# Designing an antibody Fv against a gamma carbonic anhydrase family protein

Target, a gamma carbonic anhydrase family protein from Actinomycetes: MLTAEDGEVRTGANVVVMENALIRGRGRHPAVLGDAVLIGPHAHINGATVEDEVFVATGVSMFPGAVAGTGSELRINSVLHVNSRLLPGVVVPIGWVAVGDPAELYSPDRHAEIWEIQRALDFEGTVYGVPADTPMRTIMARQADYYAAHLYDRRHAGR

Starting Fv, numbered sequentially along each chain (H: heavy, L: light, with target residues unprefixed): VH: QVQLQQSGAELMNPGASVKISCKSTGYPIKYQLMEWVKQRPGHGLEWMGEIIAGFGEINHNEKFKGKAIFTADASSNTAYMELSSLTSEDSAVYYCARPRGGRLAGLDYWGQGTLVTVSA VL: DVLMTQTPLSLPVSLGDQASISCRSSQTLLDFYGMNDLEWYLQKPGQSPKLLIYKASFRYSGVPDRVSGSGSGTDFTLKISRVEAEDLGVYYCFQTFNYPYTFGGGTKLEIK

Predicted complex (target, then binder):
């Protein structure tokens, strides 16, 4: 499924997108896919750049501002975090988290190390458009207001 | 521009060990696959195994388990293969190679090859 | 181990001829993603192998369109529509479906 929210989705030639993959633009972060890219089933490409000849396996998550460098491989259920960059040719192991620019790779149980790097990457500003350390209640109030604006569209379509 | 520069030719005695280096320039090897391939004179190509630098994952062709040991040093951007207990069967050209696109794009970077000659 | 059988072992040609090289695997190379894990390489005398085709049918960057790969499952073909001098050498197919990865025995394309 290709979708955009205030952002674009652009693709190159010879792109394969498998079942239940979700590719979406996100605000200032378009989804950009290069040439000869495979996007595996259930992958979520959210405002991220997938350069040429990248393999995105089943269940991979790419966050806004992320860049998978040419020829890199993200294995099953791995993560490329917000504003993080895989150097060309890098292989992310099954279930691992790639974080930073250039990315370092961590097993998911190393949360404290991942968090230390992620904290510097402006997750809140990139994903939610809010300052760092904005309380979750405030973030969710903004999200709820956004979704409420679309309720009228559904009711009109039901006539 | 990525280049894989291998160490020079080796003339070895039977029973000795040899360590072949493969230095990457233009590209860090950390978190990337490095494949090793053997080519005996008059024979085809034979896959020996692989390593991911920095992560340490190693997969061997069982034929070379105990014969070849793969290592890598991400800080010097160099992969290594050590051959032990050399015999005339180990006389060959050995290549390092790596895929640019994981398994999607094949082995697009190859070293120049290292000739190992084991005296009779 | 997956056995890779190439035919012919030697293929003498004149420049401008069409050439066709066969590679058969002892088991299917079609993976979960619908891709055939099969590559083609050309090795010229005194040189390292060079990638031509990956995933059975995709040309690597810089490979001329007169070189093409086809096939699926267990039967694969490399074709050269008009052989040029730069196409001469030994061609190898290579599977990356199962460990250990294995090459075909090679096919020498040479002037008759």
């Amino acid at each position: 499924m290709l979708t955009a929210e205030d952002g674009e989705v652009r693709t190159g030639a010879n792109v394969v997108v498998m079942e239940n993959a979700l590719i979406r633009g996100r605000g200032r972060h378009p989804a950009v896919l290069g040439d000869a890219v495979l996007i595996g089933p259930h992958a979520h490409i959210n405002g991220a750049t997938v350069e040429d000849e990248v393999f995105v396996a089943t269940g991979v998550s790419m966050f806004p501002g992320a860049v998978a460098g040419t020829g890199s491989e993200l294995r099953i259920n791995s993560v490329l975090h917000v504003n993080s960059r895989l150097l060309p040719g890098v292989v992310v192991p099954i279930g691992w988290v790639a974080v930073g620019d250039p990315a370092e790779l961590y097993s998911p149980d190393r949360h404290a190390e991942i968090w230390e790097i992620q904290r510097a990457l402006d997750f809140e500003g990139t994903v939610y458009g809010v300052p760092a350390d904005t309380p979750m209640r405030t973030i969710m109030a903004r999200q709820a207001d956004y979704y409420a604006a679309h309720l009228y569209d559904r009711r009109h379509a039901g006539r | 521009q990525v280049q894989l520069q291998q160490s020079g030719a080796e003339l070895m005695n039977p029973g000795a060990s040899v360590k072949i280096s493969c230095k990457s320039t233009g590209y860090p090897i950390k978190y990337q696959l490095m494949e090793w391939v053997k080519q005996r004179p008059g024979h085809g190509l034979e896959w020996m195994g692989e390593i991911i630098a920095g992560f340490g994952e190693i997969n061997h062709n069982e034929k070379f388990k105990g014969k070849a040991i793969f290592t890598a040093d991400a800080s010097s951007n160099t992969a290594y293969m050590e051959l032990s207990s050399l015999t005339s069967e180990d006389s060959a050209v050995y290549y390092c190679a790596r895929p640019r696109g994981g398994r999607l794009a094949g082995l697009d970077y190859w070293g120049q090859g290292t000739l190992v000659t084991v005296s009779a | 181990d997956v056995l890779m059988t190439q035919t012919p072992l030697s293929l003498p040609v004149s420049l401008g001829d069409q050439a066709s090289i066969s590679c058969r695997s002892s088991q299917t190379l079609l993976d979960f993603y619908g891709m055939n894990d099969l590559e083609w390489y050309l090795q010229k005398p005194g040189q390292s192998p060079k990638l031509l085709i990956y995933k059975a049918s995709f040309r690597y960057s810089g490979v001329p369109d007169r070189v093409s790969g086809s096939g699926s499952g267990t039967d694969f073909t490399l074709k050269i529509s008009r052989v040029e001098a730069e196409d001469l050498g030994v061609y190898y197919c290579f599977q990356t479906f199962n460990y250990p990865y294995t090459f075909g025995g090679g096919t020498k394309l040479e002037i008759k």

All structures and outcomes here come from computed predictions, with no affinity measured.

## CDR-L1 and CDR-H1

Round 1. What happens when L:Y33T puts a threonine in CDR-L1?

Prediction: The mutation destabilizes the complex. The tyrosine lies across target M18, L38, G40, P41, F55 and A57 and hydrogen-bonds to T58, including its backbone. The variant cannot be placed reliably on the target, probably because threonine is too short to cover this largely nonpolar patch. The starting sequence remains the working design.

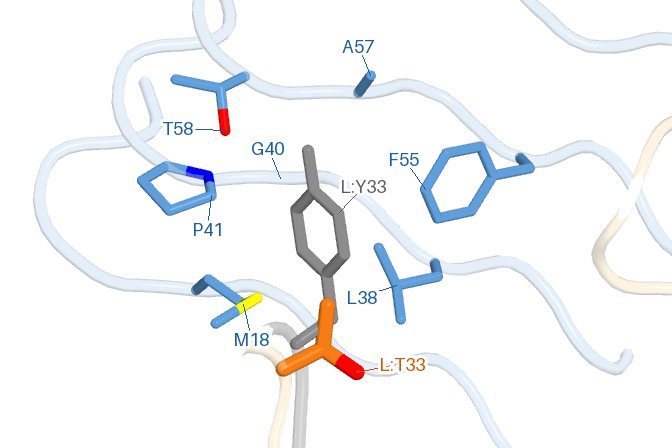
L:Y33T laid onto the earlier pose near target L38, F55 and T58, with the old side chain gray, the new one orange and target residues blue. Throughout, dashed lines are the polar contacts of just the one model drawn; the text follows the consensus of the predictions, so the two can differ.

Round 2. How does a positive charge fare in CDR-H1, with H:L33K?

Prediction: The effect is positive, and the mutation is kept. Leucine only rests against target V91. Lysine preserves that contact and adds a salt bridge to E73, which plausibly outweighs the nearby like charge of R75. Elsewhere, H:R103 meets F55 and L:Y54 hydrogen-bonds to E53, while CDR-L1 loses a little packing.

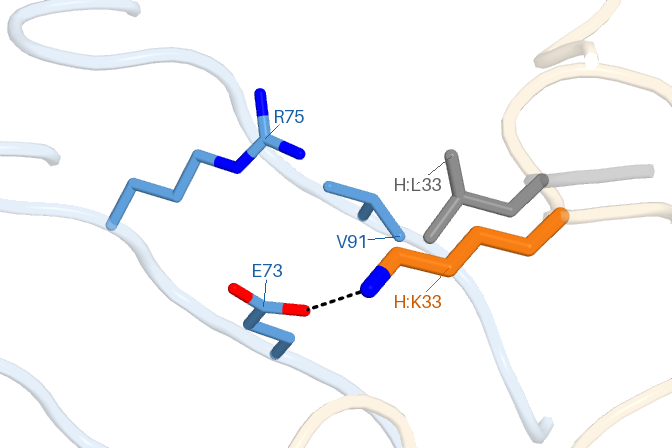
H:L33K with target E73, R75 and V91.

Round 3. What if H:Q32Y and H:K33A in CDR-H1 are combined with H:L104R in CDR-H3?

Prediction: Together they strongly destabilize the complex, and none is kept. No dependable pose emerges. The mutations remove the lysine that pairs with target E73, replace a glutamine bonded to the P88 backbone, and put a charge where leucine touches L38 and F55. Their individual effects cannot be separated.

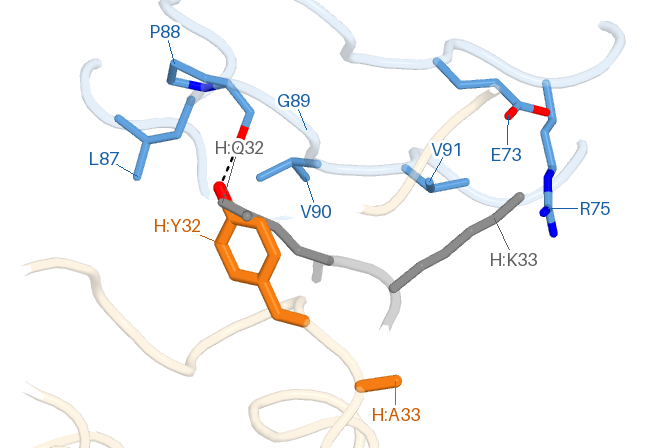
H:Q32Y and H:K33A with target E73, R75 and the L87 to V91 loop.

Round 4. What does H:Q32R do on its own?

Prediction: It stabilizes the complex and joins the working design. Like glutamine, arginine hydrogen-bonds to the backbone of target P88 and lies against G89 and V90, but it also reaches L87. A longer side chain with a hydrogen-bonding tip seems to suit this loop, even though H:L104 and L:Y33 give up some packing.

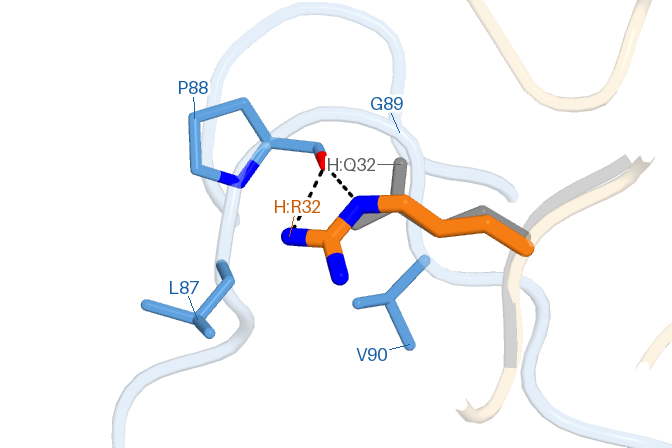
H:Q32R with target L87, P88, G89 and V90.

## The CDR2 loops and their neighbors

Round 5. Does it matter if L:F58N makes a CDR-L2 position polar?

Prediction: The effect is about neutral, so the working design stays as it is. Neither side chain keeps a contact with the target. Elsewhere, L:Y33 touches M18 and L:Y54 bonds to E53, without any clear benefit.

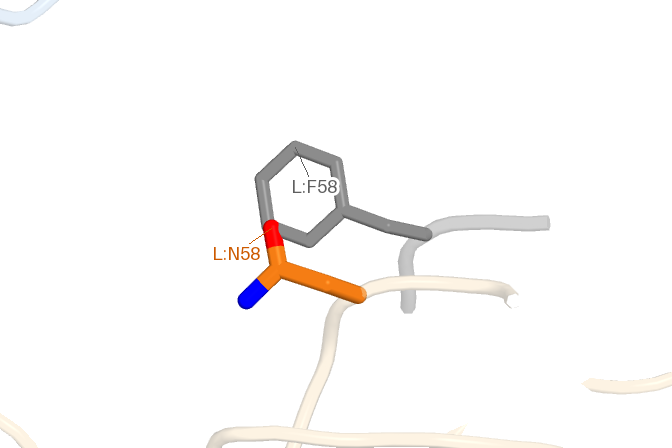
L:F58N, with no target residue close enough to draw.

Round 6. How does the complex respond to H:I52K in CDR-H2?

Prediction: The effect is strongly negative, and isoleucine stays. It sits against target V91, whereas lysine finds no lasting partner. The backbone hydrogen bond between H:Y31 and V91 disappears, as does the salt bridge between H:E57 and R75. Another positive charge near R75 may unsettle this whole region.

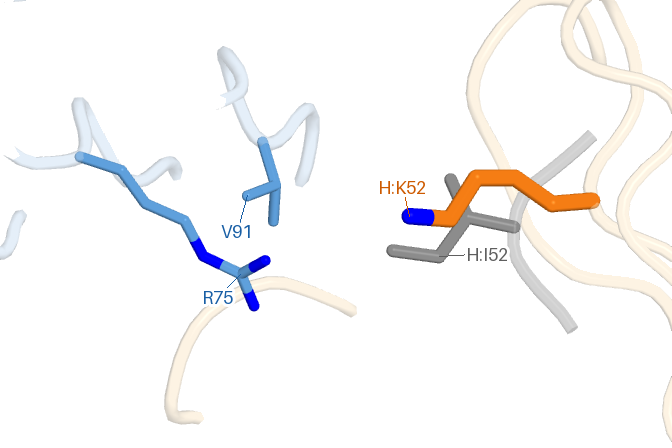
H:I52K with target R75 and V91.

Round 7. What follows when H:Y31F removes a hydroxyl from CDR-H1?

Prediction: The complex is destabilized, so tyrosine is retained. Phenylalanine keeps the backbone pairing with target V91 and still touches L105. It loses the hydrogen bonds to E104 and the L105 backbone, along with packing against V90 and E104, and H:F55 slips away from W96. The hydroxyl apparently secures the ring against this strand.

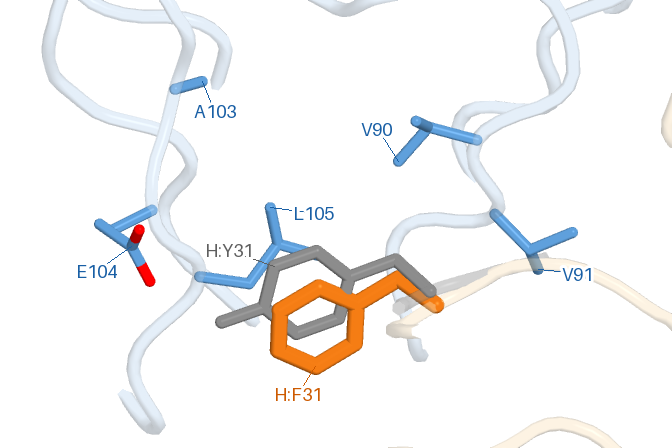
H:Y31F with target V90, V91, E104 and L105.

Round 8. What about H:F55V in CDR-H2, together with H:D108N in CDR-H3 and L:F58N?

Prediction: The combination stabilizes the complex, and all three mutations are carried forward. Valine still meets target P93 and W96 but gives up phenylalanine's contact with V91. The other two positions make no sustained target contact, before or after. CDR-H3 gains a backbone hydrogen bond from H:R103 to E73, and H:L104 settles against E53 and F55. Since L:F58N alone was neutral, the heavy-chain mutations are the likelier cause, though neither is tested alone.

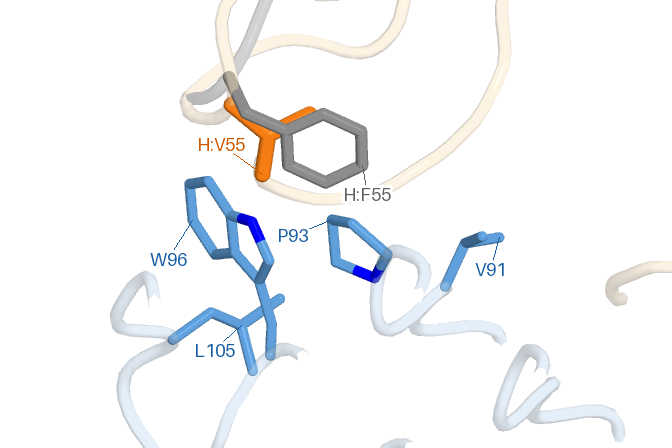
H:F55V with target V91, P93, W96 and L105.

## The CDR3 loops and the CDR1 contacts

Round 9. What comes of lengthening an amide side chain in CDR-L3, with L:N98Q?

Prediction: Stability is essentially unchanged, and the mutation is not adopted. Neither asparagine nor glutamine holds onto the target, which probably explains the indifference.

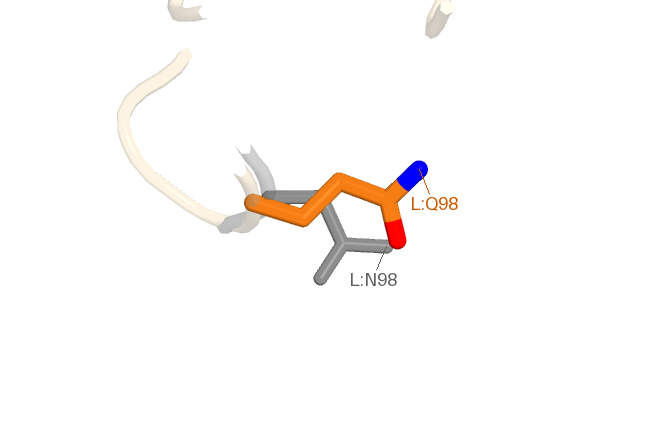
L:N98Q, with no target residue within drawing range.

Round 10. What if H:R32Q restores the original glutamine in this newer background?

Prediction: The effect is negative, so arginine remains. Glutamine still bonds to the backbone of target P88 and touches G89, but the V90 contact is lost. H:Y27 now leans on P88, apparently without making up the difference. As in round 4, the longer side chain is favored.

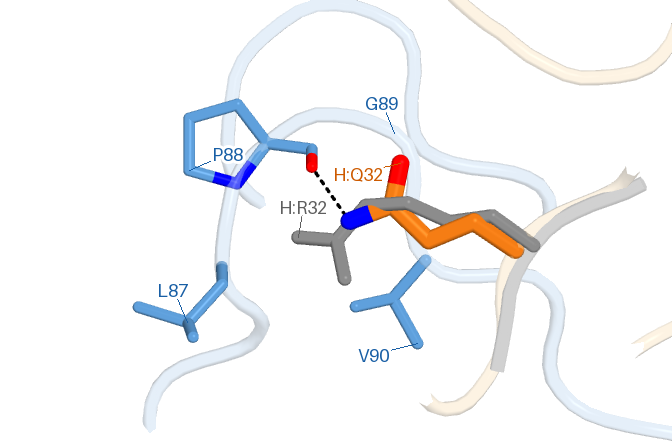
H:R32Q with target P88, G89 and V90.

Round 11. How do H:G102Y and H:L104P in CDR-H3 fare alongside L:Y33S?

Prediction: They greatly destabilize the complex and are discarded. The variant has no trustworthy pose. In the working design, glycine pairs its backbone with target G71, leucine covers E53 and F55, and tyrosine spans the patch around L38. Added bulk, a rigid proline or the missing ring could each be responsible.

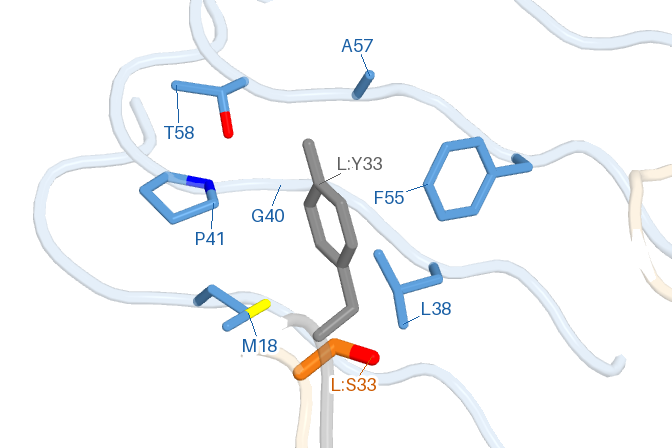
L:Y33S laid onto the earlier pose near target M18, L38, F55 and T58.

Round 12. What is the result of combining H:R32N, H:K33R and H:I52T?

Prediction: The effect is strongly negative, and the working design is unchanged. Asparagine touches target G89 but loses V90 and the bond to the P88 backbone. H:K33 has no steady salt bridge to E73 in this background, and arginine likewise just sits near the positive R75. Threonine loses isoleucine's glancing contact with R75 and V91. No single mutation can be assigned the loss.

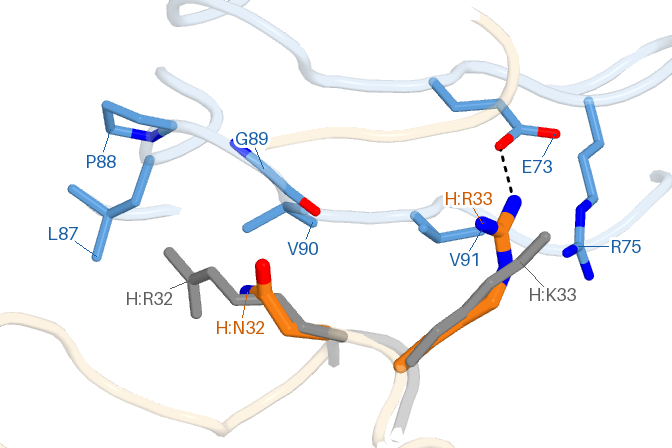
H:R32N and H:K33R with target E73, R75, P88, G89 and V90.

Round 13. What happens when H:R103A trims a CDR-H3 side chain to a methyl group?

Prediction: The complex is about as stable as before, and arginine stays. Alanine makes the same contacts with target F55 and E73, including the backbone hydrogen bond to E73. This position seems to work through its backbone and the base of its side chain, with little need for the charge.

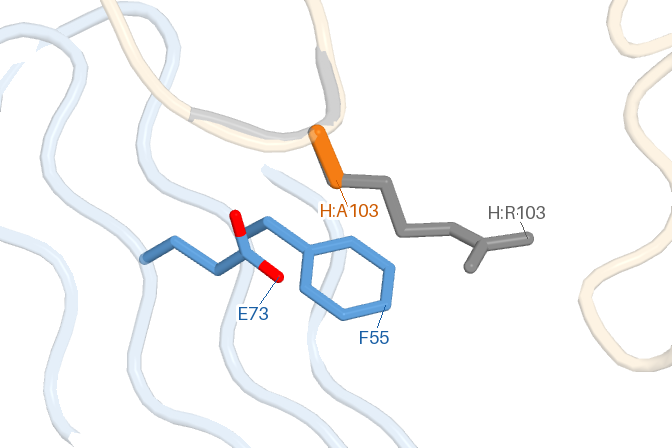
H:R103A with target F55 and E73.

Round 14. What does H:R32N do by itself?

Prediction: It destabilizes the complex and is dropped. Asparagine keeps target G89 and, this time, the bond to the P88 backbone, but misses V90, as glutamine did in round 10. L:M35 also loses F55. H:K33 regains V91 and its E73 salt bridge, so that bridge evidently does not guarantee an improvement.

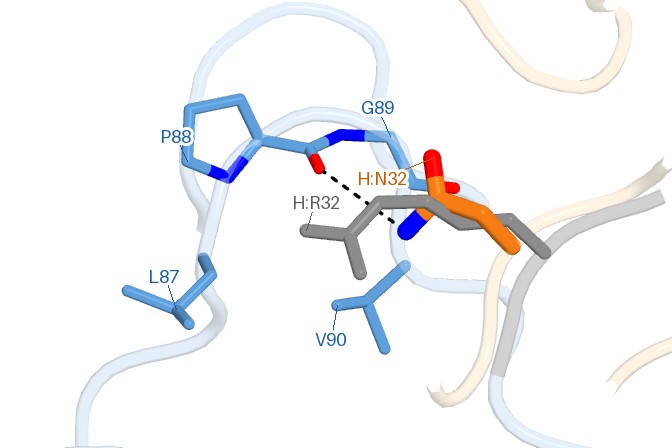
H:R32N with target L87, P88, G89 and V90.

Round 15. How does leucine compare with tyrosine, in L:Y33L?

Prediction: The effect is negative, and tyrosine is kept. Leucine touches only target L38, giving up the rest of the patch and the hydrogen bonds to T58. H:R103 also loses its bond to E73, and H:L104 and L:M35 lose packing. Given the threonine result too, this site appears to need tyrosine's breadth and polar tip.

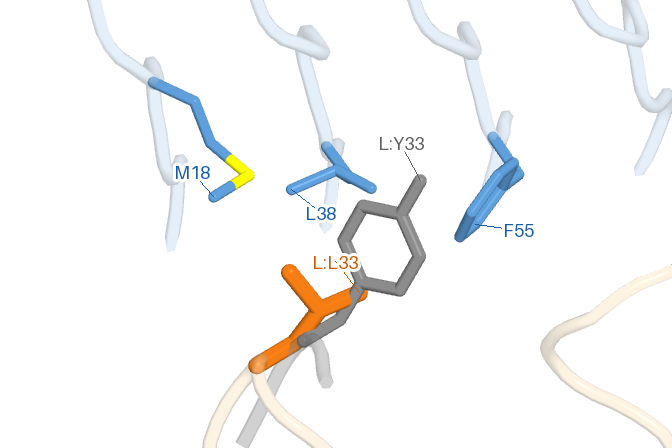
L:Y33L, with the old binder laid onto the new pose, near target M18, L38 and F55.

## The whole interface

The best design is the one from round 8, carrying H:Q32R, H:L33K, H:F55V, H:D108N and L:F58N. It has a confidently modelled interface and is predicted to form a far more stable complex than the starting Fv.

Its sequence is: VH: QVQLQQSGAELMNPGASVKISCKSTGYPIKYRKMEWVKQRPGHGLEWMGEIIAGVGEINHNEKFKGKAIFTADASSNTAYMELSSLTSEDSAVYYCARPRGGRLAGLNYWGQGTLVTVSA VL: DVLMTQTPLSLPVSLGDQASISCRSSQTLLDFYGMNDLEWYLQKPGQSPKLLIYKASNRYSGVPDRVSGSGSGTDFTLKISRVEAEDLGVYYCFQTFNYPYTFGGGTKLEIK

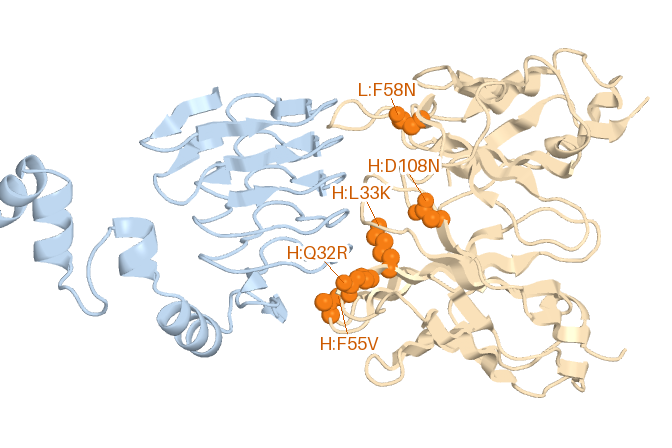
The final complex, with the target pale blue, the binder pale orange and side chains that differ from the start as orange spheres.

The predictions favor tyrosine at two anchors. L:Y33 covers the target patch around L38 and F55 while bonding to T58, and H:Y31 bonds to E104 and L105. Along the P88 to V90 loop, they favor the long arginine at H:32 over either amide. Lysine is preferred to leucine at H:33, although its salt bridge to E73 comes and goes. Nonpolar side chains fit beside V91 at H:52 and against P93 and W96 at H:55, where valine suffices in the combination tried.

The modelled interface also uses salt bridges from H:K30 to E104, H:E57 to R75 and H:R100 to E53, none of them tested by mutation. H:G102 and H:L104 contact the target but are mutated only in combinations. H:103, L:58 and L:98 tolerate the replacements tried. The predictions argue against shrinking L:Y33, removing the H:Y31 hydroxyl, shortening H:R32 or placing lysine at H:52.